Side-chain edits to a minibinder against the glycine cleavage system H protein

The surface covered by the binder is formed by the target's N-terminal strand, the start of the helix that follows it, and neighbouring strands and loops. The target is the lipoyl-binding domain of the glycine cleavage system H protein from Burkholderia orbicola, and the binder is a 64-residue miniprotein. All structures and outcomes described here are predictions from a model, and none comes from an experiment.

Target sequence: TLTVGITDHAQSTLGDIVFLELPEVGKSVNAGDAVGVVESVKAASDIYSPVSGEVVAVNEAATDAPEEVNGDAYGVWLFKIK

Starting binder sequence: SNKRKVIFDSPSGKVPIRVEFDDDDDEDVDEILRRLERFYEILKQMFGDDEEITMEVFDDVEDQ

In the starting design, the binder's second strand pairs with the target's first, through backbone hydrogen bonds from binder Arg18 to target Gly5 and from binder Glu20 to target Thr3. The binder's helix lies across target Leu2, Ala31, Gly32 and Tyr48 to Ser52. Each candidate is made from the current lead, initially the starting design, and compared with it. Residues belong to the binder unless marked as the target's.

(1) Lysine 5 to arginine, with arginine 18 to alanine, is predicted to strengthen binding. On the first strand, Arg5 rests against target Tyr74, which the lysine only grazed. On the second, Ala18 gives up the arginine's hydrogen bonds to the backbone of target Ile6, Ala73, Tyr74 and Val76, but keeps the pairing with target Gly5 and contact with the tyrosine. Ile7 gains contact with target Thr7 and Tyr74, perhaps using the vacated space. The effects of the two edits cannot be separated, and both pass into the current lead.

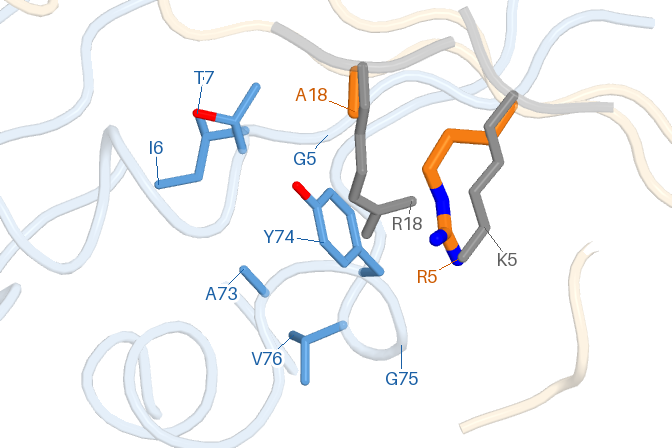
Arginine 18 to alanine and lysine 5 to arginine near target Gly5 and Tyr74, with old side chains in gray, new ones in orange and target residues in blue. These views use one predicted model apiece and draw its polar contacts as dashes; the text counts only contacts that most of the models share.

(2) Arginine 5 to lysine, arginine 35 to glutamine and phenylalanine 47 to methionine give a poorer predicted binder. Lys5 retreats to marginal contact with target Tyr74. In the helix, the shorter Gln35 still meets target Val51 but loses the hydrogen bond to the backbone of target Ser52, and Met47 does not maintain the phenylalanine's contact with target Tyr48. Any of these losses could contribute, and the current lead is kept.

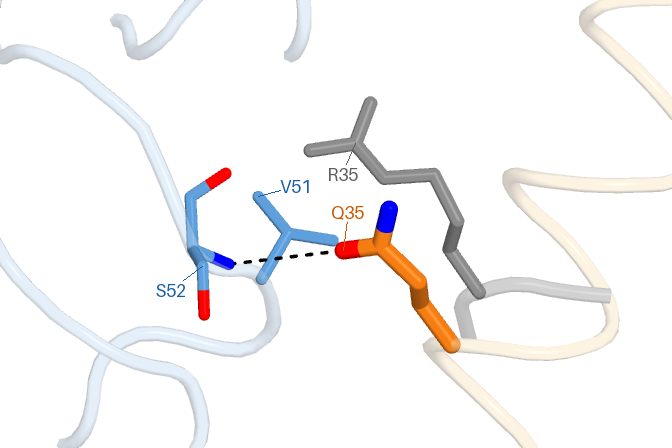
Arginine 35 to glutamine beside target Val51 and Ser52.

(3) With aspartate 49 to glutamate, predicted binding is essentially unchanged. Neither side chain at this helix position makes lasting contact with the target, and the charge is the same, so little effect would be expected. The edit is not carried forward.

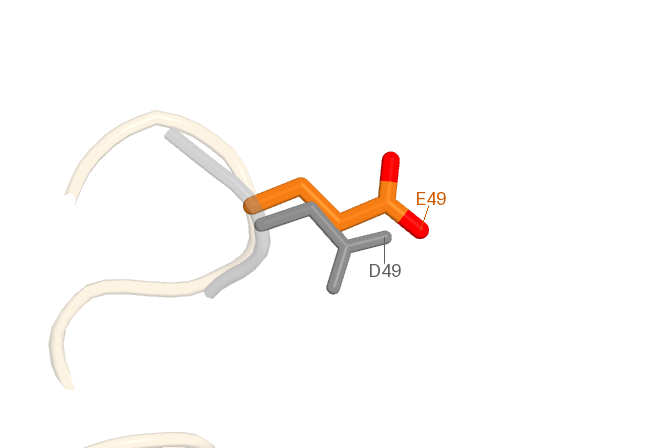
Aspartate 49 to glutamate, with no target residue close enough to be drawn.

(4) Phenylalanine 8 to methionine, isoleucine 17 to alanine and leucine 36 to arginine make the modelled interaction much weaker. The model no longer places the binder reliably. In the current lead, which stands, Ile17 sits against target Val4 and Pro50, a nonpolar patch that alanine would cover poorly. Phe8 only brushes target Thr7, and Leu36 is at the fringe of target Leu2, Pro50 and Val51. Both may support the binder's own core, where an arginine would be hard to accommodate.

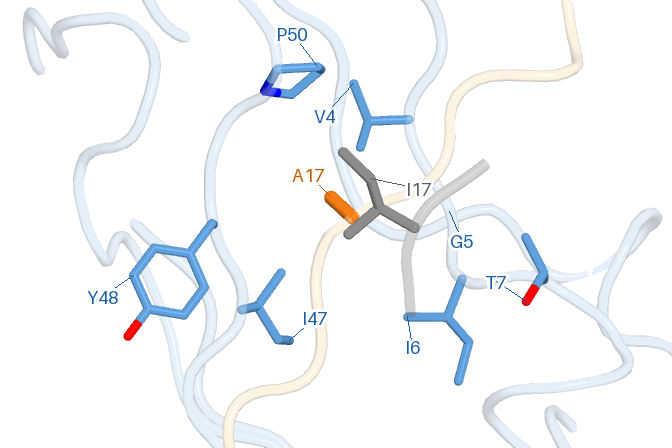
Isoleucine 17 to alanine near target Val4 and Pro50.

(5) Predicted binding is sharply reduced by alanine 18 to serine, phenylalanine 21 to arginine and arginine 35 to tyrosine. Ser18 keeps the alanine's contacts with target Gly5 and Tyr74, and position 21 remains peripheral, near target Thr1 and Leu2. Tyr35 retains target Val51 but loses the bond to target Ser52. These modest differences do not account for the size of the drop, although a charge in place of Phe21 might disturb the binder's fold. None of the edits is retained.

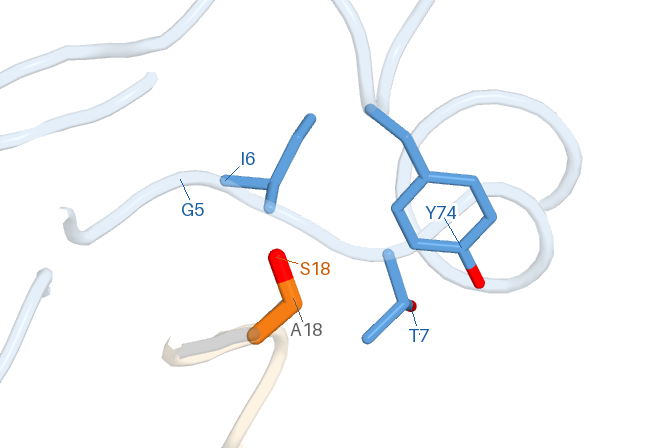
Alanine 18 to serine beside target Gly5, Thr7 and Tyr74.

(6) Lysine 14 to alanine, glutamate 20 to glutamine and leucine 36 to arginine yield a far poorer predicted binder. No dependable binding arrangement emerges, and the current lead stays. Loop residue Lys14 had only glancing contact with target Ser45 and Tyr48, while Glu20 bonded to target Thr3 through backbone atoms that glutamine also has. Arg36, shared with candidate 4, is therefore the likeliest cause, though it is not tested alone.

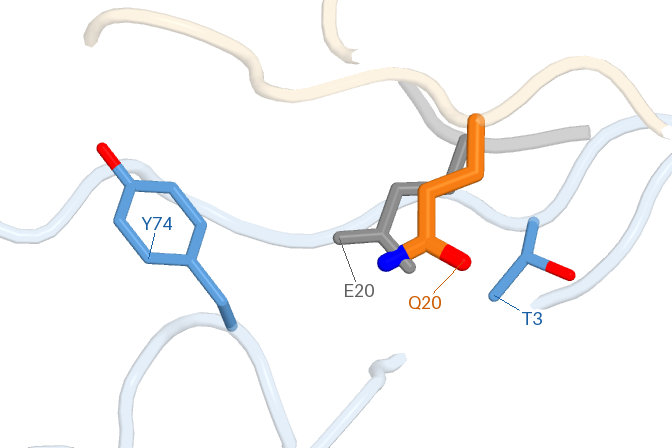
Glutamate 20 to glutamine near target Thr3 and Tyr74.

(7) Arginine 35 to lysine, leucine 36 to glutamine and phenylalanine 39 to leucine are predicted to weaken binding greatly. Again the model cannot settle on a placement. All three edits lie in the helix, where the ring of Phe39 spanned target Gly32, Tyr48, Ser49 and Pro50, and Arg35 reached target Val51 and Ser52. Leucine offers less surface than the ring, and glutamine again makes position 36 polar, so several explanations are possible. The candidate is set aside.

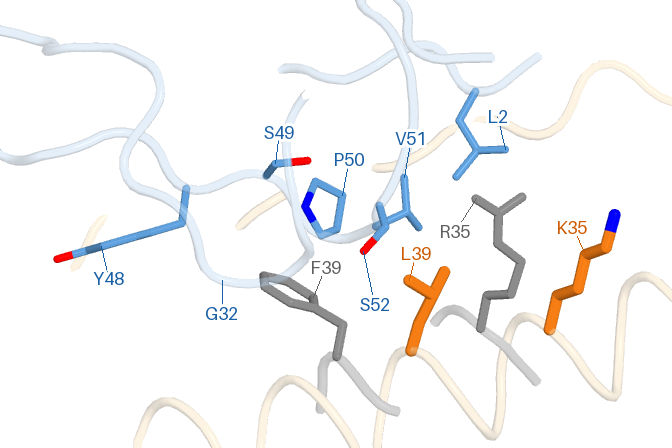
Phenylalanine 39 to leucine and arginine 35 to lysine near target Gly32 and Tyr48 to Ser52.

(8) On changing glutamate 20 to arginine, the modelled interaction gets weaker. The backbone bond to target Thr3 survives, but Ile7 loses contact with target Thr7 and Ile17 with target Pro50. New contacts from Pro16 to target Ile6 and from Phe21 to target Leu2 apparently do not compensate. The long, positive side chain may alter how the strand sits, and the current lead keeps its glutamate.

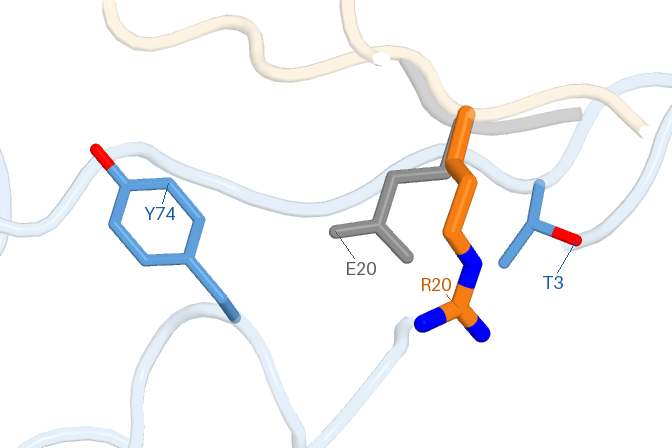
Glutamate 20 to arginine near target Thr3 and Tyr74.

(9) Isoleucine 7 to valine, alanine 18 to tyrosine and methionine 46 to tyrosine leave predicted binding about the same. Tyr18 extends over target Gly5 to Thr7 and hydrogen-bonds to the backbone of target Ala73 and Tyr74. In the helix, Tyr46 keeps target Tyr48 and adds a bond to the backbone of target Gly32. The smaller Val7, however, scarcely reaches target Thr7 and Tyr74. Gains and losses may cancel, or the added contacts may be worth little. The current lead is not replaced.

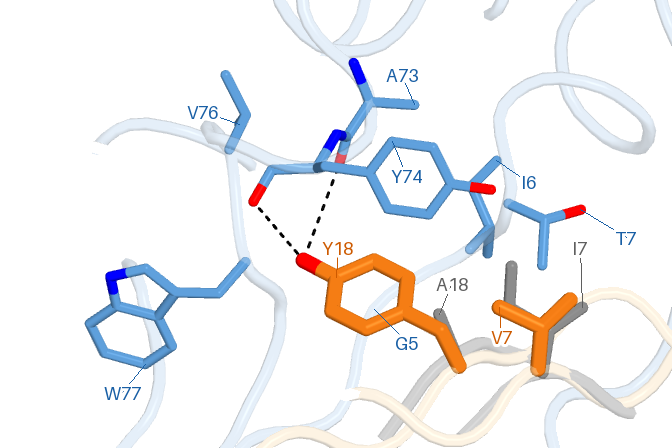
Alanine 18 to tyrosine and isoleucine 7 to valine near target Thr7, Ala73 and Tyr74.

(10) Isoleucine 17 to leucine has no appreciable effect on predicted binding. Leucine covers target Val4 and Pro50 as isoleucine does, and Phe21 gains contact with target Leu2. The patch seems to accept either branching pattern in a nonpolar side chain of this size. Ile17 is retained.

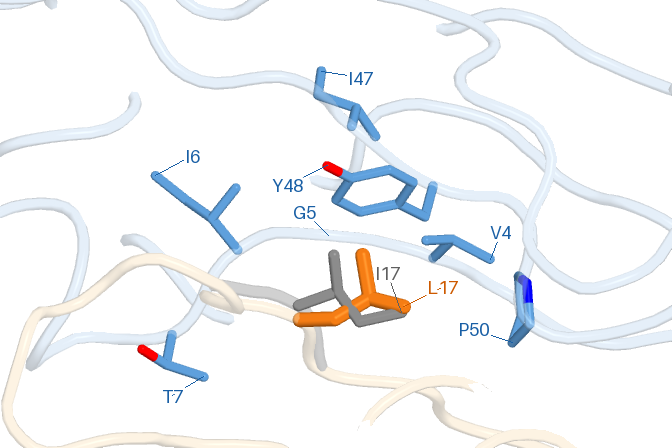
Isoleucine 17 to leucine beside target Val4 and Pro50.

(11) After methionine 46 to lysine, the modelled interaction is about as strong as before. Both side chains lie against target Tyr48. The hydrocarbon stem of lysine can plausibly stand in for methionine while its charged tip stays in solvent. Met46 remains in the current lead.

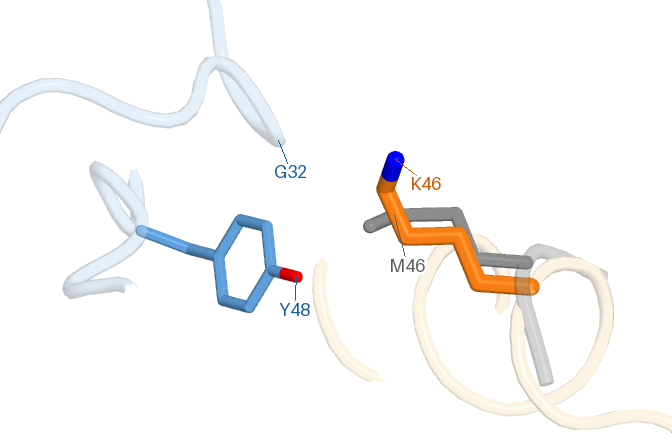
Methionine 46 to lysine near target Gly32 and Tyr48.

(12) Arginine 5 to glutamine, lysine 14 to glutamate and glutamate 20 to arginine reduce predicted binding. Gln5 still meets target Tyr74, and Glu14 remains marginal, near target Ser45. Arg20 now contacts target Tyr74 and bonds to its backbone, yet Ile7 again loses target Thr7 and Ile17 loses target Pro50. The resemblance to candidate 8 suggests that Arg20 is at least partly responsible. The edits are dropped.

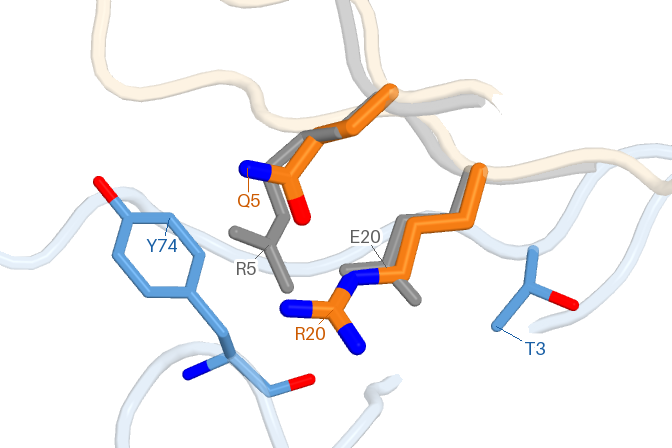
Glutamate 20 to arginine and arginine 5 to glutamine near target Thr3 and Tyr74.

(13) Isoleucine 7 to aspartate, glutamate 20 to threonine and aspartate 22 to alanine produce a better predicted binder. Asp7 preserves contact with target Thr7 and Tyr74 and adds a hydrogen bond to the tyrosine. Thr20, a residue well suited to strands, maintains the pairing with target Thr3, while position 22 stays clear of the target. Ala18 also gains contact with target Thr7, and Gln64 bonds to the backbone of target Tyr74. The Asp7 bond is a plausible contributor, but no edit is isolated. This candidate becomes the current lead.

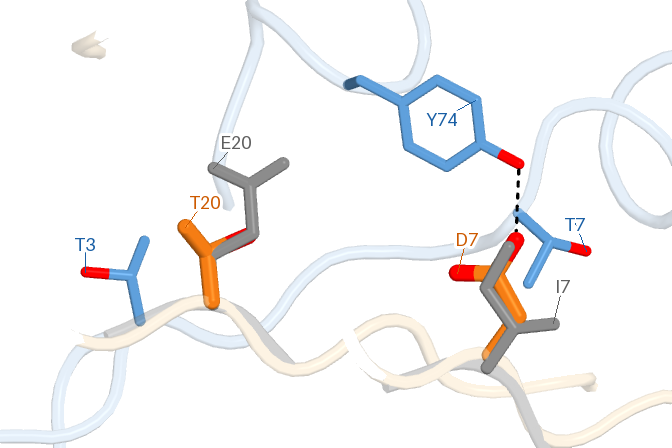
Isoleucine 7 to aspartate and glutamate 20 to threonine near target Thr3, Thr7 and Tyr74.

(14) Arginine 5 to glutamate is predicted to weaken binding. Glu5 still touches target Tyr74, while the Gln64 bond disappears and Pro16 gains contact with target Ile6. Arginine's flat, positive end probably suits the aromatic ring better than a carboxylate does, and this would fit the poorer candidates containing lysine or glutamine here. Arg5 is kept.

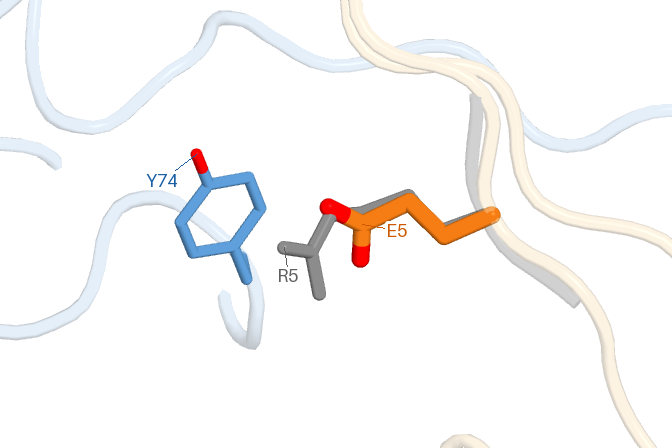
Arginine 5 to glutamate beside target Tyr74.

(15) With proline 11 to leucine and alanine 18 to proline, the modelled interaction gets far weaker. Leu11 loses only a faint loop contact with target His9. Pro18, however, has no backbone NH to donate, and its pairing with target Gly5 is lost. The binder shifts: Val19 pairs with target Gly5 instead and leaves target Leu2 and Pro50, while Pro16 loses its backbone bond to target Thr7. This slip in strand register points to Pro18 as the probable cause, and the current lead stands.

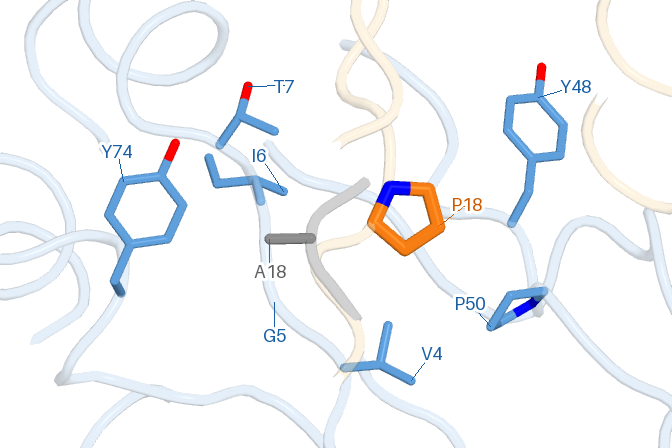
Alanine 18 to proline near target Val4, Gly5 and Tyr74.

(16) Predicted binding is improved by proline 16 to lysine. This loop residue, just before the second strand, keeps its backbone bond to target Thr7 and its contact with target Ala10. Lysine also reaches target Val38 and Ser45, hydrogen-bonding to the serine and to the backbone of target Asp46. A long stem ending in a donor appears to suit this partly nonpolar, partly polar site. The Gln64 bond is lost, suggesting that it is dispensable. The edit is carried forward.

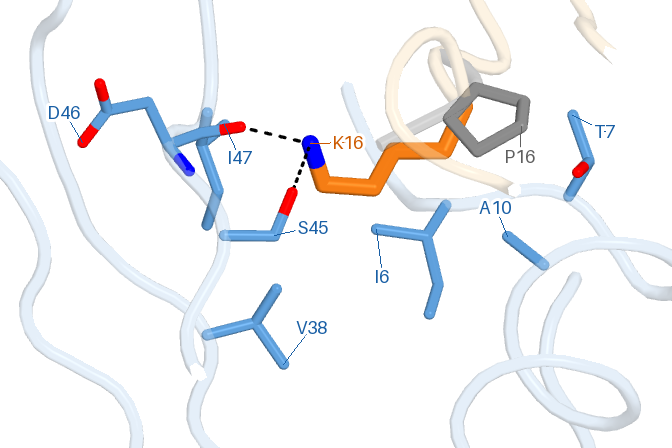
Proline 16 to lysine near target Ala10, Val38, Ser45 and Asp46.

Candidate 16 is the best design overall, with a confidently modelled interface and far stronger predicted binding than the start. It carries Arg5, Asp7, Lys16, Ala18, Thr20 and Ala22.

Final binder sequence: SNKRRVDFDSPSGKVKIAVTFADDDDEDVDEILRRLERFYEILKQMFGDDEEITMEVFDDVEDQ

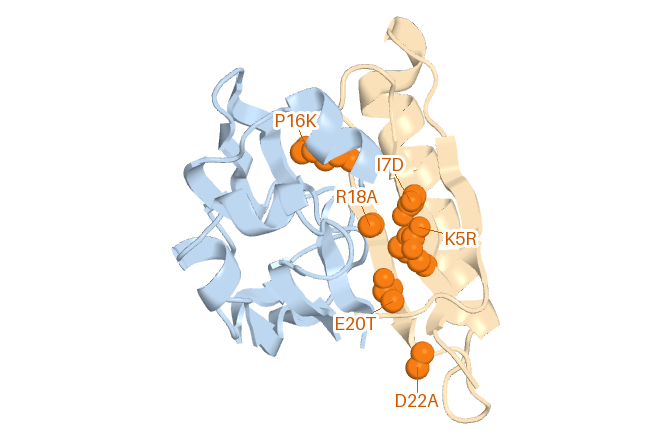
The final complex, with the target in pale blue, the binder in pale orange and side chains that differ from the start as orange spheres.

For this target, the predictions favor a strand paired in register with target Thr3, Gly5 and Thr7 through binder positions 20, 18 and 16. Alanine suffices at 18, threonine fits at 20, and lysine at 16 extends the interface to target Ser45 and Asp46. Around target Tyr74 they favor Arg5 and, less certainly, Asp7, with Asp9 bonding to target Thr7 and His9 nearby. Target Leu2, Val4 and Pro50 are best covered by nonpolar side chains, including isoleucine or leucine at 17 and Val19. In the helix, the favored designs keep Arg35 at target Val51 and Ser52, and Phe39 and Phe47 at target Tyr48, while position 46 accepts methionine or lysine. The predictions disfavor glutamate at 5 and arginine at 20. On the evidence of combined edits only, they also argue against proline at 18, replacing Arg35, and polar or charged residues in place of Leu36.